# Fitting a helical minibinder to CTC_02403

A histidine, able both to stack against rings and to form hydrogen bonds, stands beside a hydrophobic patch on the UPF0178 protein CTC_02403 from Clostridium tetani. A 64-residue minibinder was modelled with the first two of its three helices across this site. Every structure and effect on binding described here came from computation rather than experiment.

Target sequence: MRILVDADACPGKHMIEKAASENNVEVIMYCDINHRLESSYSEIKYVESGFQSVDMVIVNEVKKGDIVISQDYGLAALVLGKGAYAINPKGYIYDNDNIDRLLFERHMSGKIRRSGGKTFNPRKRMEEDDKRLYENLIFLIGKAKK

Starting binder, the first running best: MKLFRRFLRRIFKYLRKNPVSREDFLETVEFALRMINRIPDKEEKEKLLIELLRRAKEVIKEKF

A model of the two together, with the target as the first chain:
Amino acid sequence: MRILVDADACPGKHMIEKAASENNVEVIMYCDINHRLESSYSEIKYVESGFQSVDMVIVNEVKKGDIVISQDYGLAALVLGKGAYAINPKGYIYDNDNIDRLLFERHMSGKIRRSGGKTFNPRKRMEEDDKRLYENLIFLIGKAKK
Amino acid sequence: MKLFRRFLRRIFKYLRKNPVSREDFLETVEFALRMINRIPDKEEKEKLLIELLRRAKEVIKEKF
């Protein structure tokens, strides 16, 4: 099993690589060809957006038991449908039981994340987010190994 | 298939129960269409597109 990262808008990459390296899990970071990424641990896959989107490449390559990291609820729903796990960069695990509601609420311009973000910008990152991402990735790695 | 059928049911439950403009209805149907079109399995995609169309026609007959 592997960790696949939608890397164009993913803070906390160091937490992802920490969790993965400690558990000998391969990381693939997907990004648009116009973006520059460097990593000593992760494989970097560049995607030419005029041909395919990053999310379509991830959906096509993901396998049952892989872990996908993305802020995109649509991508999360697609990979959950293929039997993968999904988690956002703030460390919240996407759930088969609620992802349809999250997709709908995101579209309806209601405040899908309102209880946790009423006064905060969604891109505001706190030390707690790094911790949650790391801890929940460790949990998912353990779950995915069978 | 189960997740995406639930997604469609949720959308259309909302569209049936709430006053929505023609523009908002079309935007929401387009949103659902774009999500289904991302599904890689062609058989699943086709079945969901047919269901989307059926449900959209029902709302049009009832509200527009």
């Amino acid at each position: 099993m592997r960790i696949l990262v939608d890397a164009d808008a993913c803070p906390g990459k160091h937490m992802i690589e920490k969790a993965a390296s400690e558990n000998n899990v391969e990381v693939i970071m997907y990004c648009d060809i116009n973006h520059r990424l460097e990593s000593s641990y992760s494989e970097i896959k560049y995607v030419e957006s005029g041909f395919q989107s990053v999310d379509m490449v991830i959906v096509n390559e993901v396998k049952k038991g892989d872990i996908v990291i993305s802020q995109d609820y649509g991508l999360a729903a697609l990979v959950l449908g293929k039997g993968a796990y999904a988690i956002n960069p703030k460390g919240y695990i996407y759930d088969n039981d609620n992802i349809d509601r999250l997709l709908f609420e995101r579209h309806m311009s209601g405040k899908i994340r309102r209880s946790g973000g009423k006064t905060f910008n969604p891109r505001k990152r706190m030390e707690e987010d790094d911790k949650r991402l790391y801890e929940n990735l460790i949990f998912l790695i353990g779950k995915a190994k069978k | 298939m189960k997740l995406f059928r639930r997604f469609l049911r949720r959308i259309f439950k909302y569209l049936r129960k709430n006053p929505v403009s023609r523009e908002d209805f079309l935007e929401t149907v387009e949103f659902a269409l774009r999500m289904i079109n991302r599904i890689p399995d062609k058989e699943e995609k086709e079945k969901l597109l047919i269901e989307l169309l059926r449900r959209a026609k029902e709302v049009i007959k009832e509200k527009f």

## Design 1: R6N/Y14H/E27N/T28L

Binder R6 engaged target N96 and D100, Y14 covered target F104 and M108, and T28 hydrogen-bonded to target H107, which E27 grazed. The predicted advantage lay heavily with the running best. No reliable pose emerged, perhaps because contacts on both helices were disturbed together.

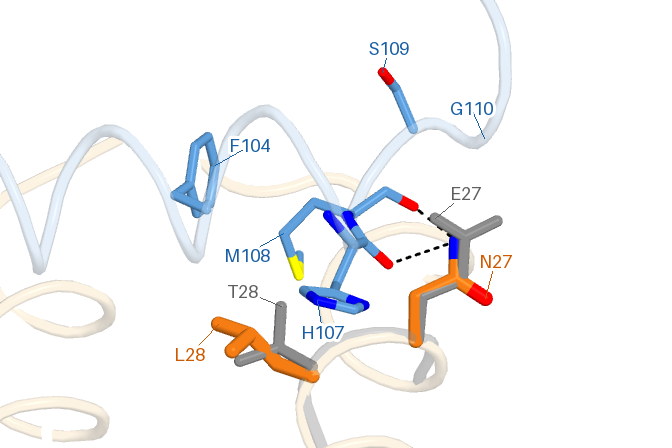
E27N/T28L near target H107, with the old binder overlaid on the new pose, old side chains gray, new ones orange and target residues blue. Here and below, any dashes link polar atoms that lie close in one sampled model; the discussion ignores those that don't recur across predictions.

## Design 2: I11W/E27Y/F31H/M35N

Binder I11, F31 and M35 covered the target's hydrophobic patch, including L78, L103 and F104, with E27 at the margin. The new sequence was predicted to bind far more loosely. Its placement was uncertain, but polar histidine and asparagine plausibly suited that greasy surface poorly.

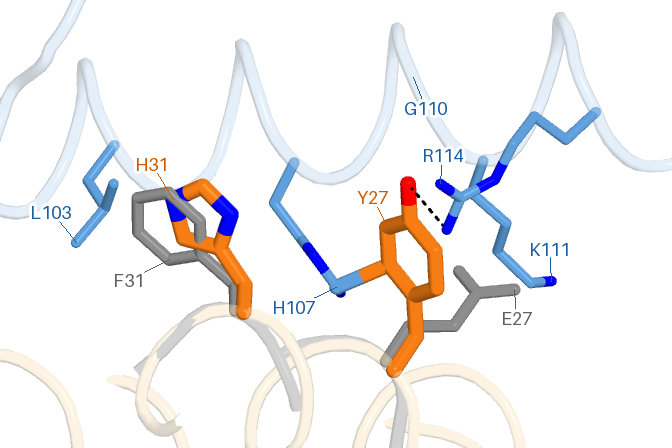
E27Y/F31H near target L103 and H107, with the old binder overlaid on the new pose.

## Design 3: I11F/E27D/T28S/M35L

Binder I11 touched target F104, E27 and T28 adjoined target H107, and M35 spanned target G74, L78 and L103. The computed binding call was a loss. No dependable pose was found; phenylalanine may have crowded position 11.

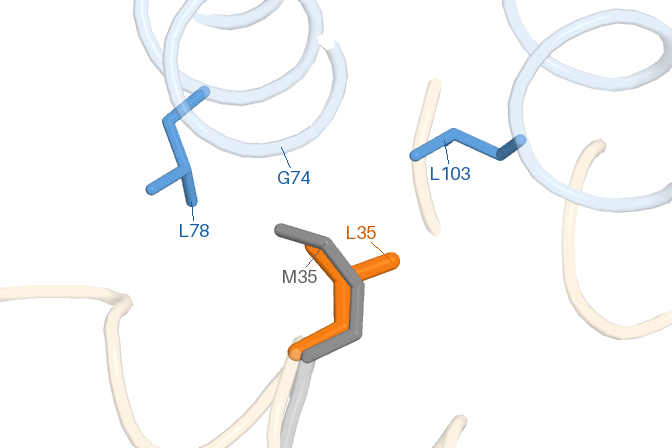
M35L beside target G74, L78 and L103.

## Design 4: I11L/T28S/M35L/L53A

Binder I11, T28 and M35 met target F104, H107 and L103 respectively, while L53 had no steady partner. Predicted binding tied with the running best. Binder L11 kept its packing and S28 its hydrogen bond, suggesting that a hydroxyl sufficed there. Binder L35 reached only target L103.

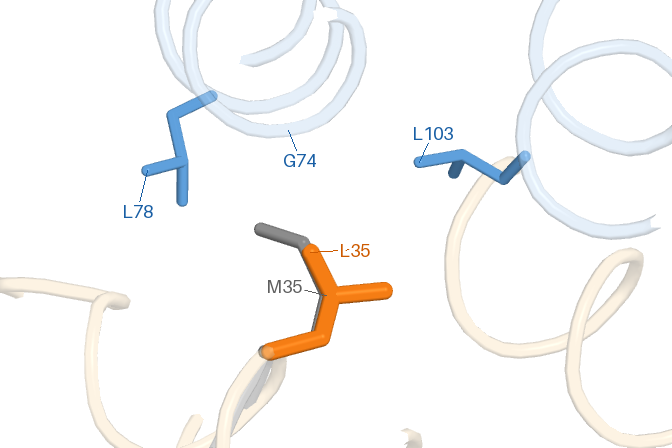
M35L with target G74, L78 and L103.

## Design 5: I11L/F25L/T28S/M35L

The same three interface residues changed alongside binder F25, which lacked a lasting target contact. This sequence bound with essentially unchanged tightness in the model. Binder L35 again gave up target G74 and L78, possibly offset by binder L3 reaching target A77, L80 and N96.

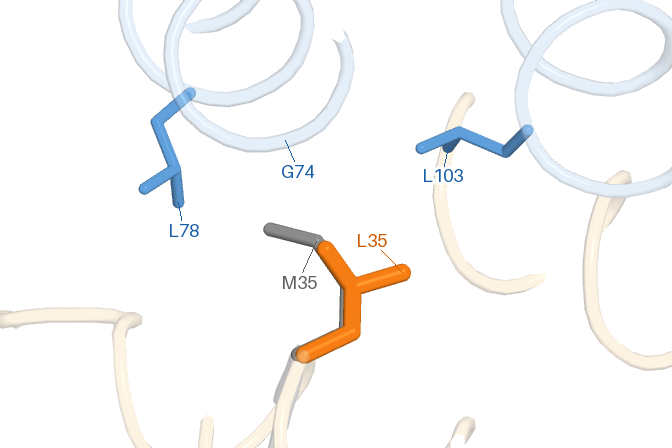
M35L near target G74, L78 and L103.

## Design 6: L3I/R6K/E27D/T28S

Binder L3 rested on target I99, R6 held target N96 and D100, and E27 and T28 bordered target H107. The predicted call was no change. Binder K6 and S28 preserved their predecessors' bonds, I3 added target L80, and D27 paired with target R114. Lost packing by binder M35 may have cancelled these additions.

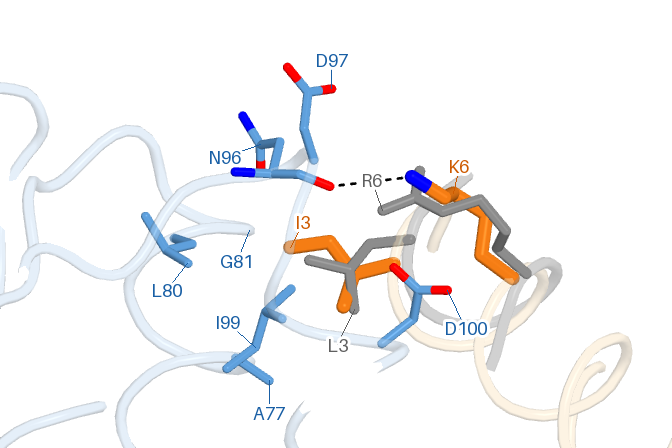
L3I/R6K among target L80, N96, I99 and D100.

## Design 7: I11L/T28S/F31Y/M35L

Binder F31 lay against target L103 and H107, amid the contacts of I11, T28 and M35. The predicted advantage went to the variant, which became the running best.

Binder Y31 retained the ring's packing and added a hydrogen bond to the backbone of target L103. Designs 4 and 5 had tied while carrying the other three substitutions, each with one change outside the interface, so the tyrosine hydroxyl was the likeliest source of the gain.

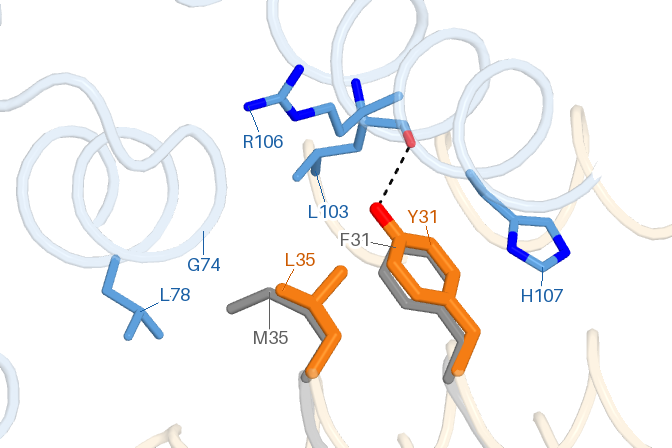
F31Y/M35L beside target L78, L103 and H107.

## Design 8: L3I/R9K/D24E/L48V

Binder L3 touched target A77 and I99, and D24 formed a salt bridge with target K111; R9 and L48 had no steady partners. The sequence was predicted to bind more tightly and was carried forward. Binder I3 added target L80, while E24 touched target K111 without the bridge. Broader hydrophobic coverage may have helped, although no substitution was isolated.

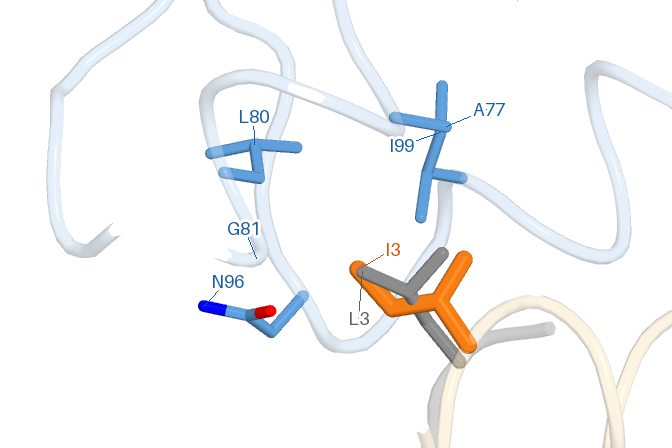
L3I among target A77, L80 and I99.

## Design 9: R6K/E27D/K42E/I50K

Binder R6 bonded to target N96 and D100, and E27 now paired with target R114; K42 and I50 lay outside the interface. The computed call was a large loss. Those polar bonds vanished, leaving binder K6 merely touching target D100. Since design 6 had tolerated R6K/E27D, the altered charges on the binder's third helix may have unsettled its fold or seating.

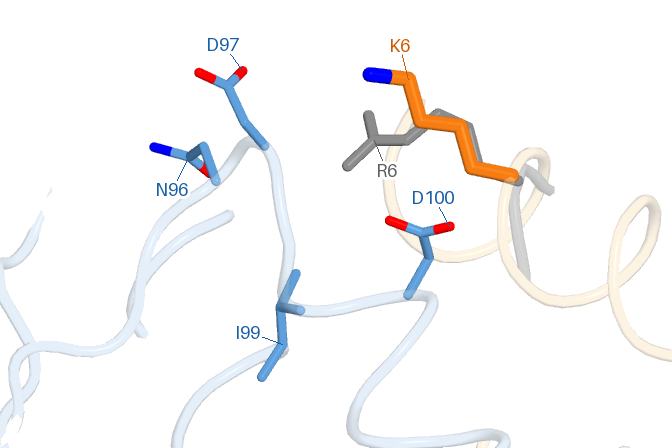
R6K near target N96 and D100.

## Design 10: K2R/P19K/N37L/A56S

None of these binder residues consistently touched the target. Against the running best, predicted binding was a tie. Binder E24 gained a salt bridge to target K111 as E27 lost its bridge to target R114, possibly an even trade.

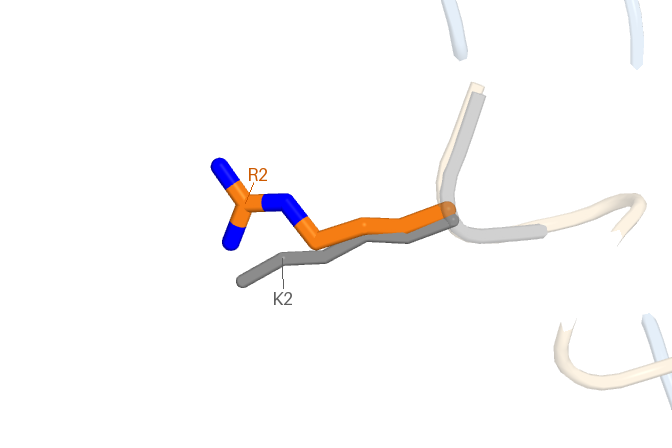
K2R, with no target residue close enough to draw.

## Design 11: E24D/E27Q/Y31N/R38L

Binder E24 and E27 met target K111 and R114, Y31 held target L103 and H107, and R38 bridged target D55 and D72. Modelled binding was far looser, with no trustworthy pose. Asparagine lacks the ring and leucine the charge, so two anchors probably went at once.

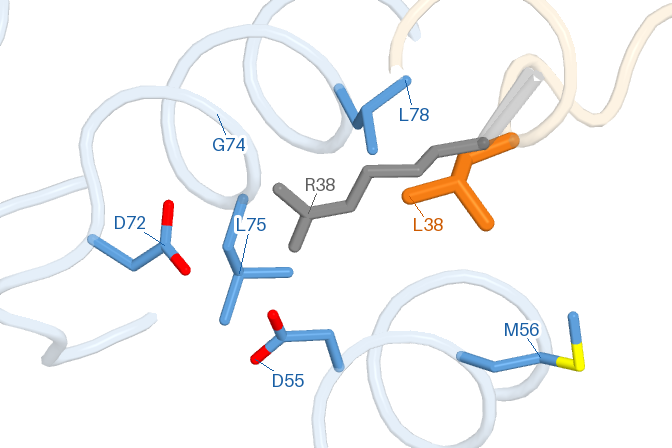
R38L near target D55, D72 and G74.

## Design 12: L11M/S28Q/Y31N/R38N

Binder Y31 and R38 changed again, with L11, which touched target F104, and S28, which bonded to target H107. The predicted call was a large loss, and the pose was unresolved. Polar but neutral asparagine presumably could not replace arginine beside two target aspartates, though any of the four substitutions could have contributed.

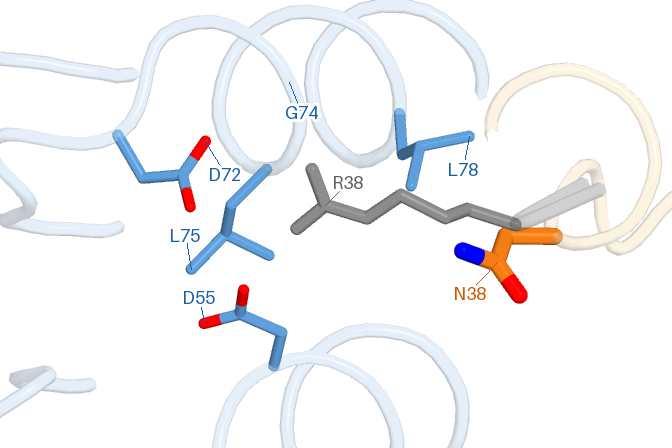
R38N near target D55, D72 and G74.

## Design 13: P19K/E27D/L53I/R55E

Of these binder residues, only E27 had a steady partner, target R114. The running best held a slight predicted advantage. The shorter D27 lost that salt bridge, but binder E23 took it up, perhaps limiting the cost.

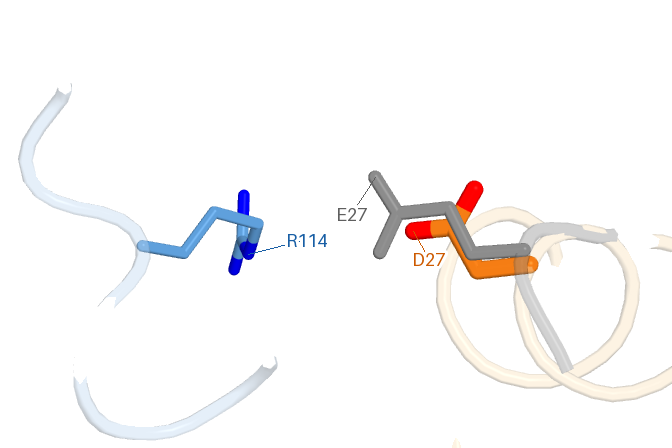
E27D beside target R114.

## Design 14: R6K/E24D/E27D/L35V

Binder R6, E24, E27 and L35 contacted target D100, K111, R114 and L103 respectively. The sequence was expected to bind slightly more loosely. Binder K6 and D24 kept their contacts, but D27 lost its bridge and V35 fell short of the target, suggesting a small price for reduced reach.

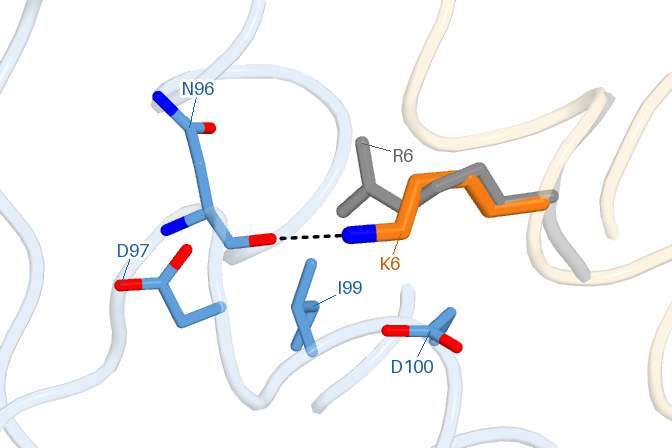
R6K beside target N96 and D100.

## Design 15: R6K/K47S/V48A/L53I

Binder R6 held target N96 and D100; the other three made no lasting contact. The computed call was no change. Lysine reproduced both hydrogen bond and salt bridge, so either positive side chain apparently served.

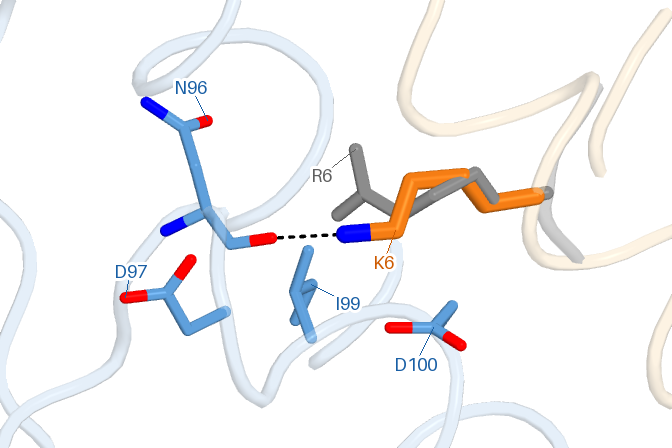
R6K with target N96, I99 and D100.

## Design 16: R6K/K13G/E27D/R34S

Binder R6 and E27 formed salt bridges with target D100 and R114, whereas K13 and R34 had no regular partners. A slight predicted advantage went to the variant, making it the running best. Binder K6 kept the hydrogen bond to target N96, yet both bridges disappeared, so the contacts did not explain the gain.

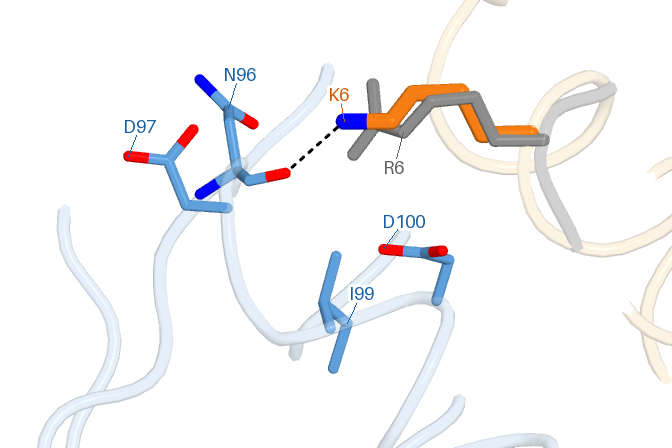
R6K alongside target N96 and D100.

## Design 17: F7K/Y14I/S28H/P40L

Binder F7 and Y14 shared target F104, S28 bonded to target H107, and P40 rested on target V59. This sequence was predicted to bind far more loosely and could not be placed reliably. Removing two rings and bringing a charge to the hydrophobic patch was a plausible cause.

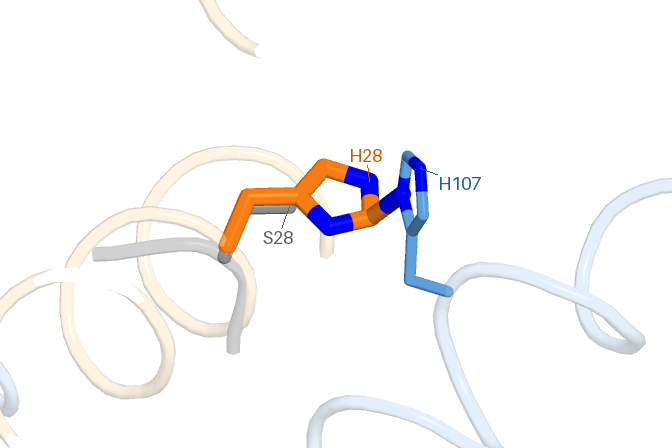
S28H beside target H107, with the old binder overlaid on the new pose.

## Design 18: K6R/V20I/L26I/E44D

Only binder K6 steadily touched the target, at N96 and D100. The predicted call was no change. Arginine restored the salt bridge to target D100, perhaps balanced by lost packing from binder R10 and S28.

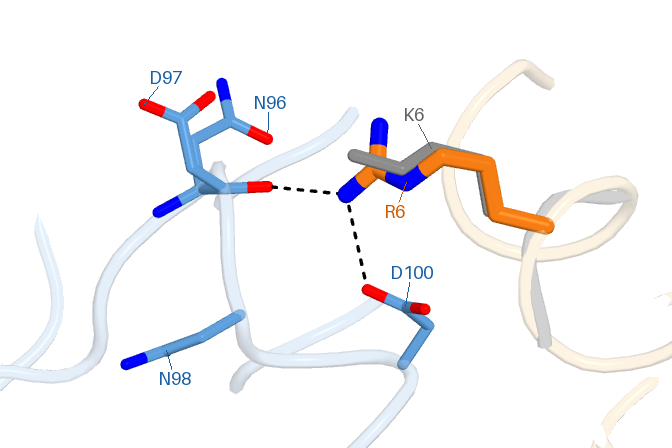
K6R near target N96 and D100.

## What the target wants

Design 16, which inherited the substitutions of designs 7 and 8, was the best overall. Its predicted binding far exceeded that of the starting binder, with moderate confidence in the modelled interface.

Final sequence: MKIFRKFLKRLFGYLRKNPVSREEFLDSVEYALSLINRIPDKEEKEKVLIELLRRAKEVIKEKF

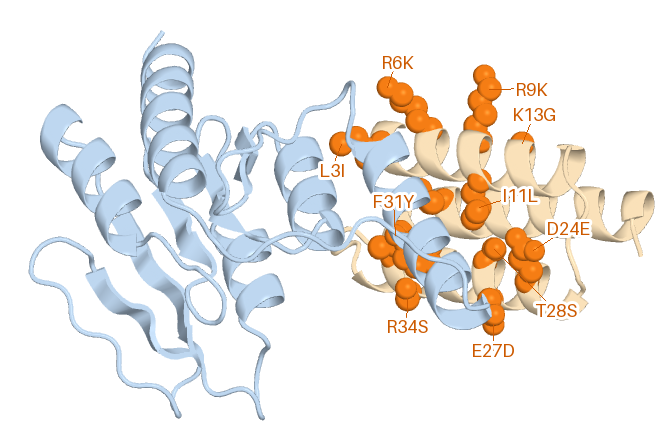
The final complex, with the target pale blue, the binder pale orange and side chains that differ from the start as orange spheres.

The predictions favored a hydrophobic centre: aromatic binder F7 and Y14 and an aliphatic residue at 11 around target F104, with leucine or methionine at 35 reaching target L103. Binder I3, F4, I39 and P40 extended this nonpolar surface. Beside target H107, they favored a small hydroxyl side chain at binder position 28 and tyrosine at 31, the best-supported single improvement, whose ring packed while its hydroxyl reached the target backbone.

Around that centre, the favored designs set positive charges against the target's aspartates: binder R10 and either lysine or arginine at 6 near target D100, and binder R38 against target D55 and D72. Although tested only in combinations, the changes that the predictions argued against were charge at binder position 7 or 50, bulky rings at 11, larger residues at 28, loss of the six-membered ring at 14 or 31, and a neutral residue at 38.